A protein surface crowded with arginine and lysine poses a double problem: a partner must accommodate the positive charge while also fitting the nonpolar side chains scattered through it. Bacterial large ribosomal subunit protein uL18 presented such a site, formed by a basic helix and the strands and loops beside it.

Target sequence: MALTKEERRLRIKRRIRKIVSGTAERPRLSVFRSNAQISVQLIDDEAGKTLLSVSSLSKEIAEKKGTKTEQAALVGAAVAEKAKAAGIEVVVFDRNGYLYHGRVKALADAARNGGLNF

The starting design was a 68-residue minibinder with two helices: SLEDKFMSEAELRRMFIDNMREAYAILARRYPVGSPEFEAHFNAARNYLEDQIALIKREKAEARARAQ

The two are predicted to dock like this:
């Protein structure tokens, strides 16, 4: 059965969104940064649902002390570990408008070293 | 009619522009523009869209030939 042109347009739009957005198989790794803290979430945009999250406020990371950049690396390593335990290997990185350097870069590098592909 | 069933050239062009503009906006939030990651996702989106437009044009031409 042939699609109507409106159904065809919608199907194409949905596929483009999958190519550029997060899904359950390829969730979006979204970074949040404040002056004191950094956190990250893995988000399934199609389901509208956060699959997991890591924050530098967590006891394990806060206890280790260190520079903000070192804490960002710990957050990146932790999210990679949690993602692998959840069967997630490939993500779409979302720097959320922050520049790709400093703490954001440290988080991303650590996540990649931990086995996440993006 | 055929025009009701298939997108026109103008409709195809608008669809292309709108989807690529949105893909650009989404990807620019995530990757530096021009990075390998940006280009890979952007090119994948463009290639898919070009393939779909070519398919639509072929289906329209076939339907037009059948109607004659």
């Amino acid at each position: 059965m042939a699609l109507t042109k409106e159904e065809r347009r919608l199907r194409i739009k949905r596929r483009i969104r999958k190519i550029v957005s997060g899904t359950a198989e390829r969730p979006r790794l979204s970074v949040f940064r404040s002056n004191a803290q950094i956190s990250v979430q893995l988000i399934d945009d199609e389901a509208g649902k956060t699959l997991l999250s890591v924050s530098s406020l967590s006891k394990e990371i806060a206890e280790k002390k260190g520079t903000k950049t070192e804490q960002a690396a710990l957050v990146g390593a932790a999210v990679a570990e949690k993602a692998k335990a959840a069967g997630i290997e490939v993500v779409v990185f979302d720097r959320n408008g922050y520049l790709y350097h400093g703490r954001v870069k440290a988080l991303a590098d650590a996540a990649r070293n931990g086995g996440l592909n993006f | 009619s055929l025009e009701d069933k298939f997108m026109s050239e103008a409709e195809l062009r608008r669809m292309f522009i709108d989807n690529m503009r949105e893909a650009y906006a989404i990807l620019a939030r995530r990757y530096p523009v021009g990075s390998p990651e940006f280009e890979a996702h952007f090119n994948a989106a463009r290639n898919y869209l070009e393939d779909q437009i070519a398919l639509i044009k072929r289906e329209k031409a076939e339907a037009r030939a059948r109607a004659q």

All the complexes described here were modeled, and every binding outcome was a prediction drawn from them, not a measurement. Each round tested mutations on the baseline, the best design up to that point.

## Round 1: Position 41

Mutating His41 to Tyr in the binder's second helix greatly increased predicted affinity. Histidine had hydrogen-bonded to target Arg26. Tyrosine instead settled among target Val20, Gly22, Arg28, Asp45 and Val92 and hydrogen-bonded to Asp45, while binder Ala44 gained contact with Val92. The phenol probably suited this mixed pocket by offering a ring to the valines and a hydroxyl to the carboxylate. This variant became the baseline.

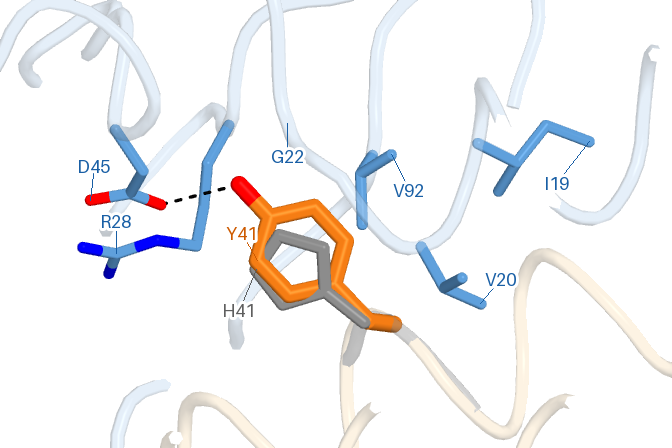
Binder His41 (gray) to Tyr (orange), with target Ile19, Val20, Gly22, Arg28, Asp45 and Val92 in blue. Here and below, any dashes link polar atoms that lie close in one sampled model; the text counts only contacts that most of the models share.

## Round 2: Position 5

Lys5 to Leu, in the binder's N-terminal loop, ranked worse and was dropped. Lysine had grazed target Ala2 and Lys5, and leucine grazed only the latter. Such marginal contacts did not explain the decline.

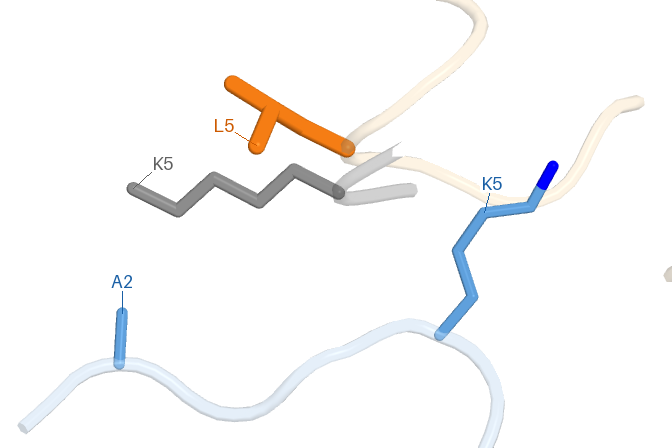
Binder Lys5 to Leu, with target Ala2 and Lys5.

## Round 3: Positions 23, 26, 30 and 48

Ala23 to Thr, Ile26 to Arg, Arg30 to Glu and Tyr48 to Phe were together strongly disfavored by the calculation. Binder position 26 exchanged nonpolar contact with target Val20 for a positive charge near target Arg17, and position 30 lost its hydrogen bond to the backbone of target Ser21. Positions 23 and 48 kept their neighbors. Repulsion and lost contacts were plausible causes, although no mutation was isolated. The baseline stood.

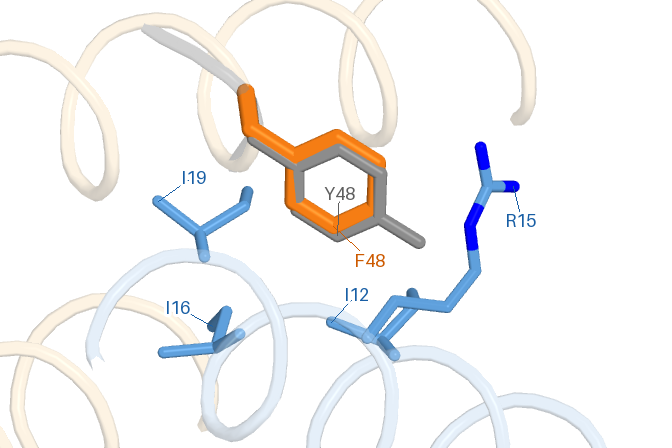
Binder Tyr48 to Phe, with target Ile12, Arg15, Ile16 and Ile19.

## Round 4: Positions 27, 37, 40 and 56

Combining Leu27 to Gly, Glu37 to Arg, Ala40 to Arg and Ile56 to Leu sharply decreased predicted affinity. In the baseline, Leu27, Ala40 and Ile56 had rested against target Val20, Asp94 and Arg8, respectively, while Glu37 made only glancing contacts. The variant could not be placed reliably on the target and was discarded. Glycine may have weakened the first helix, or arginine overcrowded position 40.

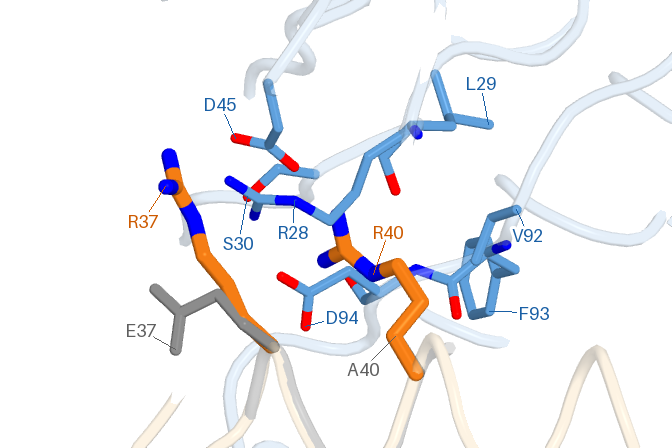
Binder Ala40 to Arg and Glu37 to Arg, overlaid on the baseline pose near target Arg28, Asp45, Val92 and Asp94.

## Round 5: Position 57

The binder mutation Lys57 to Val ranked worse and was not kept. Neither residue made lasting contact with the target, so the interface offered no explanation. Valine's lower helix propensity may have mattered.

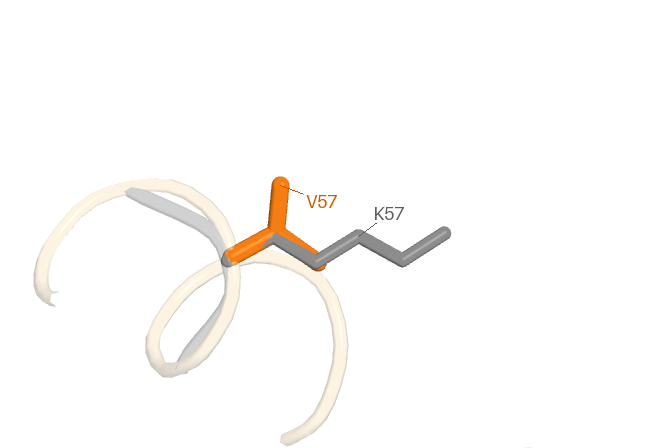
Binder Lys57 to Val, with no target residue close enough to draw.

## Round 6: Position 37

On its own, Glu37 to Arg increased predicted affinity and entered the baseline. Glutamate had only brushed target Arg28 and Asp94. Arginine formed a salt bridge with target Asp45 and lay against Arg28, gains that apparently outweighed the proximity of two positive charges. The poor result of round 4 had thus concealed a favorable mutation.

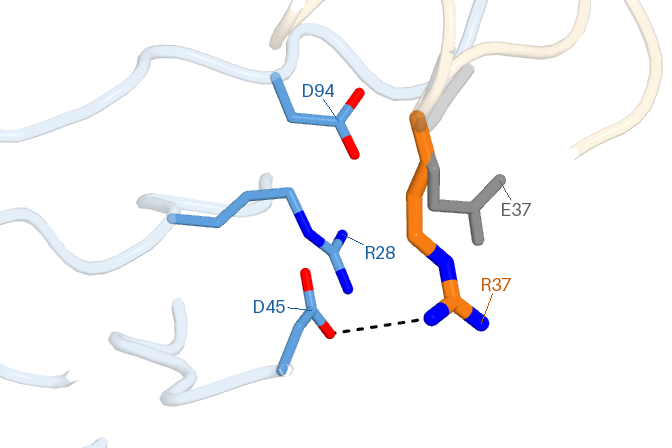
Binder Glu37 to Arg, with target Arg28, Asp45 and Asp94.

## Round 7: Position 49

Leu49 to Arg, in the binder's second helix, ranked far worse and was rejected. Leucine had lightly touched target Ile12 and Ile16, whereas arginine left the binding arrangement uncertain. A charge facing the nonpolar part of an already basic helix was probably costly.

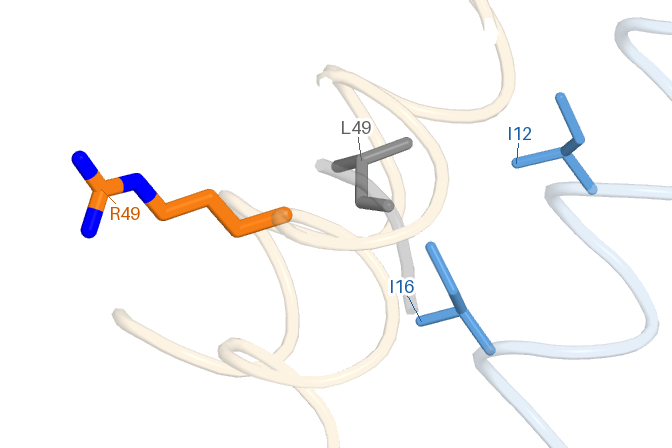
Binder Leu49 to Arg, overlaid on the baseline pose beside target Ile12 and Ile16.

## Round 8: Positions 6, 22, 39 and 48

Phe6 to Met, Glu22 to Asp, Glu39 to Lys and Tyr48 to Phe jointly decreased predicted affinity, leaving the baseline in place. Two salt bridges disappeared: the shorter Asp22 no longer reached target Arg17, and Lys39 lost the pairing with target Arg95. Binder positions 6 and 48 retained their contacts, and a backbone hydrogen bond to target Lys5 passed from binder Glu3 to Asp4. The missing ion pairs offered the likeliest explanation, though neither was tested alone.

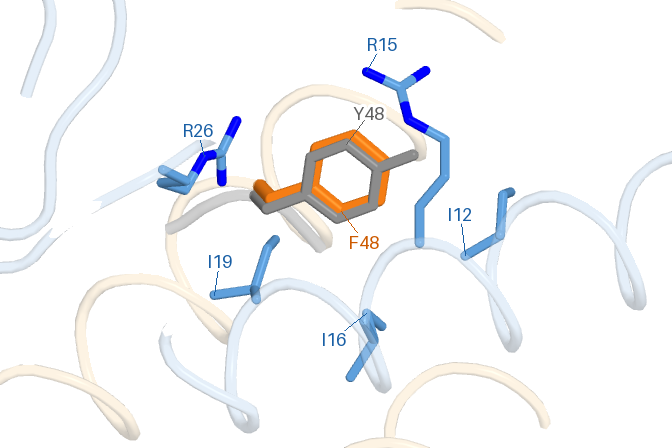
Binder Tyr48 to Phe, with target Ile12, Arg15, Ile16, Ile19 and Arg26.

## Round 9: Position 19

Asn19 to Leu, in the binder's first helix, left predicted affinity essentially unchanged. Leucine preserved asparagine's contact with target Ile16 and added one with Lys13, but the extra nonpolar surface brought no evident benefit. The baseline kept asparagine.

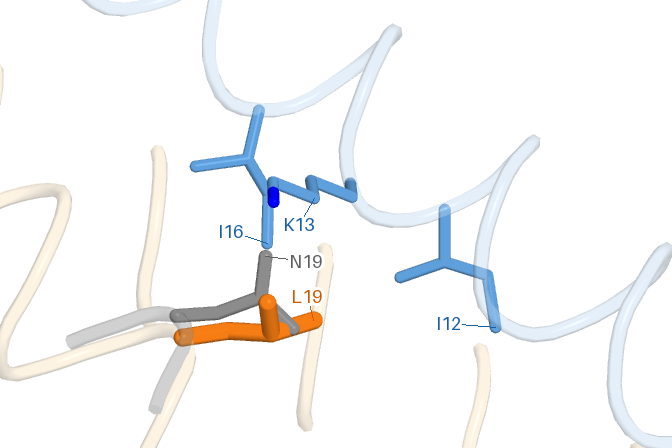
Binder Asn19 to Leu, with target Ile12, Lys13 and Ile16.

## Round 10: Position 37

With Arg37 to Met, the binder ranked far worse, so arginine stayed. Methionine lost both the salt bridge to target Asp45 and the contact with Arg28, finding no stable partner. A long, flexible chain was apparently insufficient without the charged group.

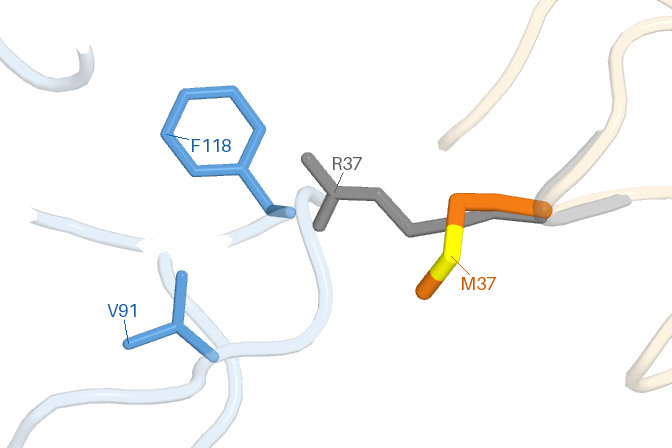
Binder Arg37 to Met, with target Val91 and Phe118.

## Round 11: Position 42

Phe42 to Tyr ranked about level with the baseline and was not adopted. Neither ring engaged the target persistently, so the added hydroxyl presumably had little to contribute.

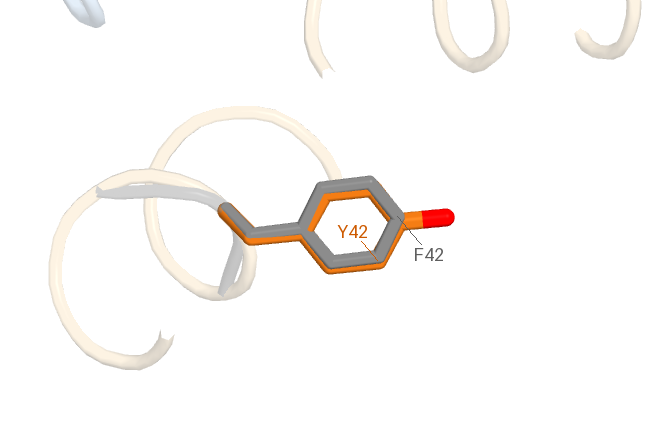
Binder Phe42 to Tyr, with no target residue near enough to show.

## Round 12: Position 41

Tyr41 to Trp caused a large decrease in predicted affinity. Tyrosine had occupied the pocket around target Val20 and Val92, but tryptophan yielded no dependable model of the complex. The indole may have been too bulky, and it lacked the hydroxyl that bonded to target Asp45. Since histidine had also ranked far below tyrosine, aromatic character alone seemed inadequate. Tyrosine was retained.

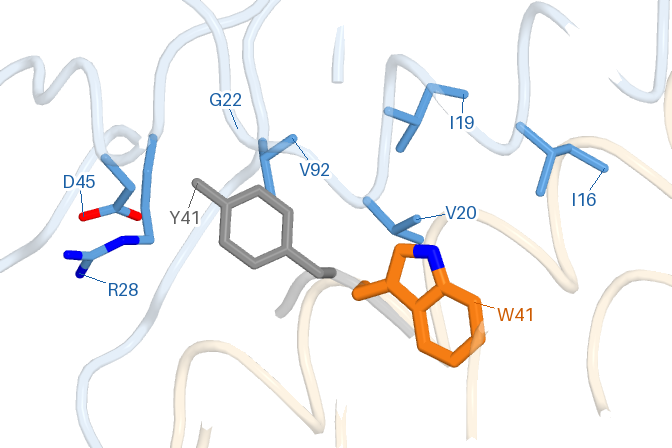
Binder Tyr41 to Trp, overlaid on the baseline pose among target Val20, Gly22, Arg28, Asp45 and Val92.

## Round 13: Positions 11, 30, 37 and 39

The set of Glu11 to Phe, Arg30 to Gln, Arg37 to Ala and Glu39 to Leu was heavily disfavored by the calculation and set aside. Binder positions 11, 37 and 39 lost their salt bridges to target Lys5, Asp45 and Arg95, respectively. Phe11 met target Glu7 instead, while Gln30 kept a hydrogen bond to the backbone of target Val20 but not Ser21. The binder also shifted, separating its Tyr41 from Val20. Lost charge pairing probably contributed, consistent with round 10, but the individual costs were unresolved.

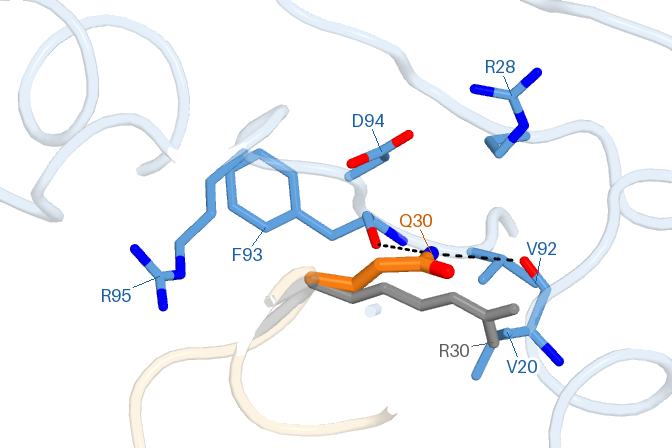
Binder Arg30 to Gln, with target Val20, Arg28, Val92, Phe93, Asp94 and Arg95.

## Round 14: Position 45

Ala45 to Glu ranked far worse, and the baseline was unchanged. The binder's alanine had sat against target Ile16, and with glutamate no trustworthy placement emerged. Despite the target's positive charge, this nonpolar spot probably could not accommodate a larger, charged side chain.

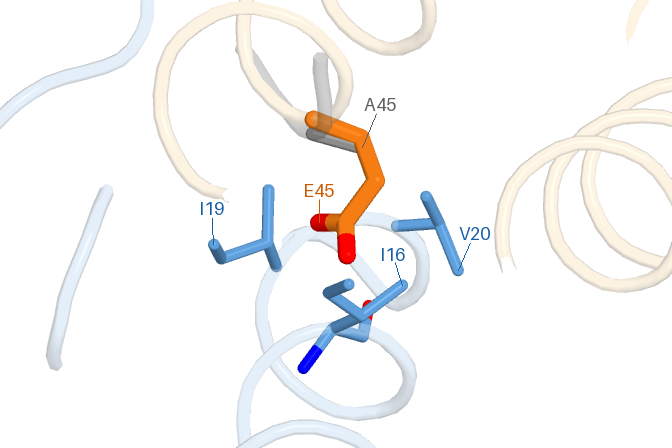
Binder Ala45 to Glu, overlaid on the baseline pose beside target Ile16, Ile19 and Val20.

## Round 15: Positions 5, 7, 19 and 30

Lys5 to Leu, Met7 to Phe, Asn19 to Gly and Arg30 to Lys were collectively favored by the calculation, and all entered the baseline. Where methionine had contacted only target Lys5, Phe7 lay across Lys5, Arg8 and Arg9. Binder Glu11 gained a salt bridge to target Arg9 as binder Met15 lost contact with it, and binder Glu22 reached target Lys13. The binder's Leu5, Gly19 and Lys30 made only faint contacts, and Arg30's hydrogen bonds to the target backbone were gone.

An aromatic ring against long basic side chains could explain the gain, but Phe7 was never tested alone. Leu5 had been unfavorable by itself, so not every mutation necessarily helped.

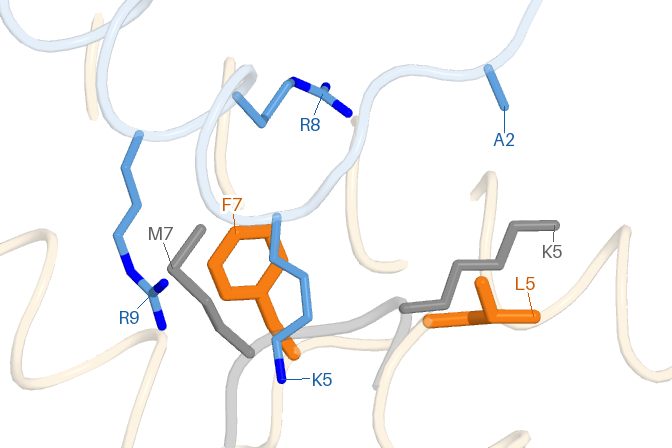
Binder Met7 to Phe and Lys5 to Leu, with target Ala2, Lys5, Arg8 and Arg9.

## Round 16: Position 19

Gly19 to Leu made no appreciable difference to predicted affinity, and glycine remained. Leucine rested on target Lys13 and Ile16, whereas glycine had scarcely reached Ile16. Among nearby rearrangements, binder Glu22 gained a salt bridge to target Lys13 while binder Glu11 lost its bridge to target Arg9. These changes may have offset one another, and as in round 9 the position appeared tolerant.

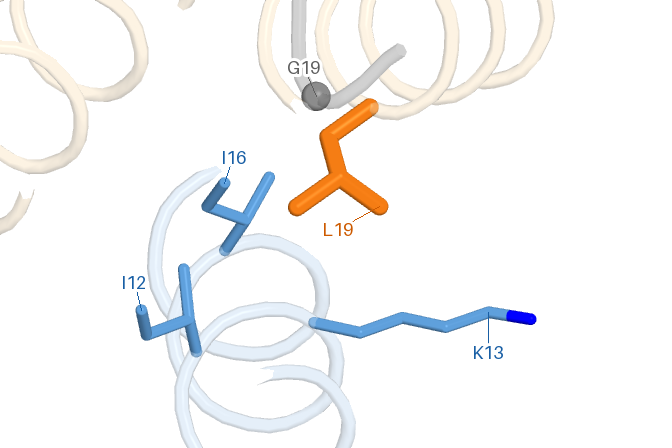
Binder Gly19 to Leu, with target Ile12, Lys13 and Ile16.

## What the site asked of a binder

The best design came from round 15 and ranked far better than the start. It carried Lys5 to Leu, Met7 to Phe, Asn19 to Gly, Arg30 to Lys, Glu37 to Arg and His41 to Tyr.

Final sequence: SLEDLFFSEAELRRMFIDGMREAYAILARKYPVGSPRFEAYFNAARNYLEDQIALIKREKAEARARAQ

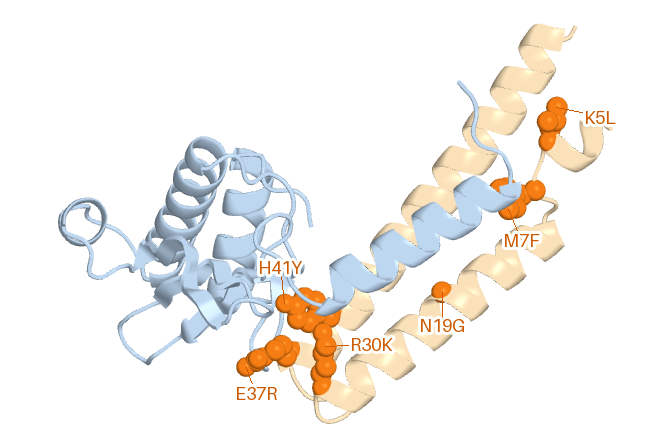
The final complex, with the target pale blue, the binder pale orange and side chains that differ from the start as orange spheres.

The predictions most clearly favored tyrosine at binder position 41 and arginine at 37, which engaged target Asp45 through a hydrogen bond and a salt bridge, respectively. The preferred designs also covered the target's nonpolar stripe of Ile12, Ile16, Ile19 and Val20 with binder Met15, Ile26, Leu27, Tyr48, Leu49 and a small Ala45. Less direct evidence, from combined mutations, supported glutamates at binder positions 11, 22 and 39, facing target Lys5 and Arg9, Arg17, and Arg95, respectively, and an aromatic ring at position 7.

The calculation disfavored charged residues at binder positions 45 and 49, tryptophan at 41, methionine at 37 and combinations that removed salt bridges, while extra bulk at 19 or 42 earned nothing. Even on this basic target, it favored matching each side chain to its immediate neighbors over simply adding negative charge.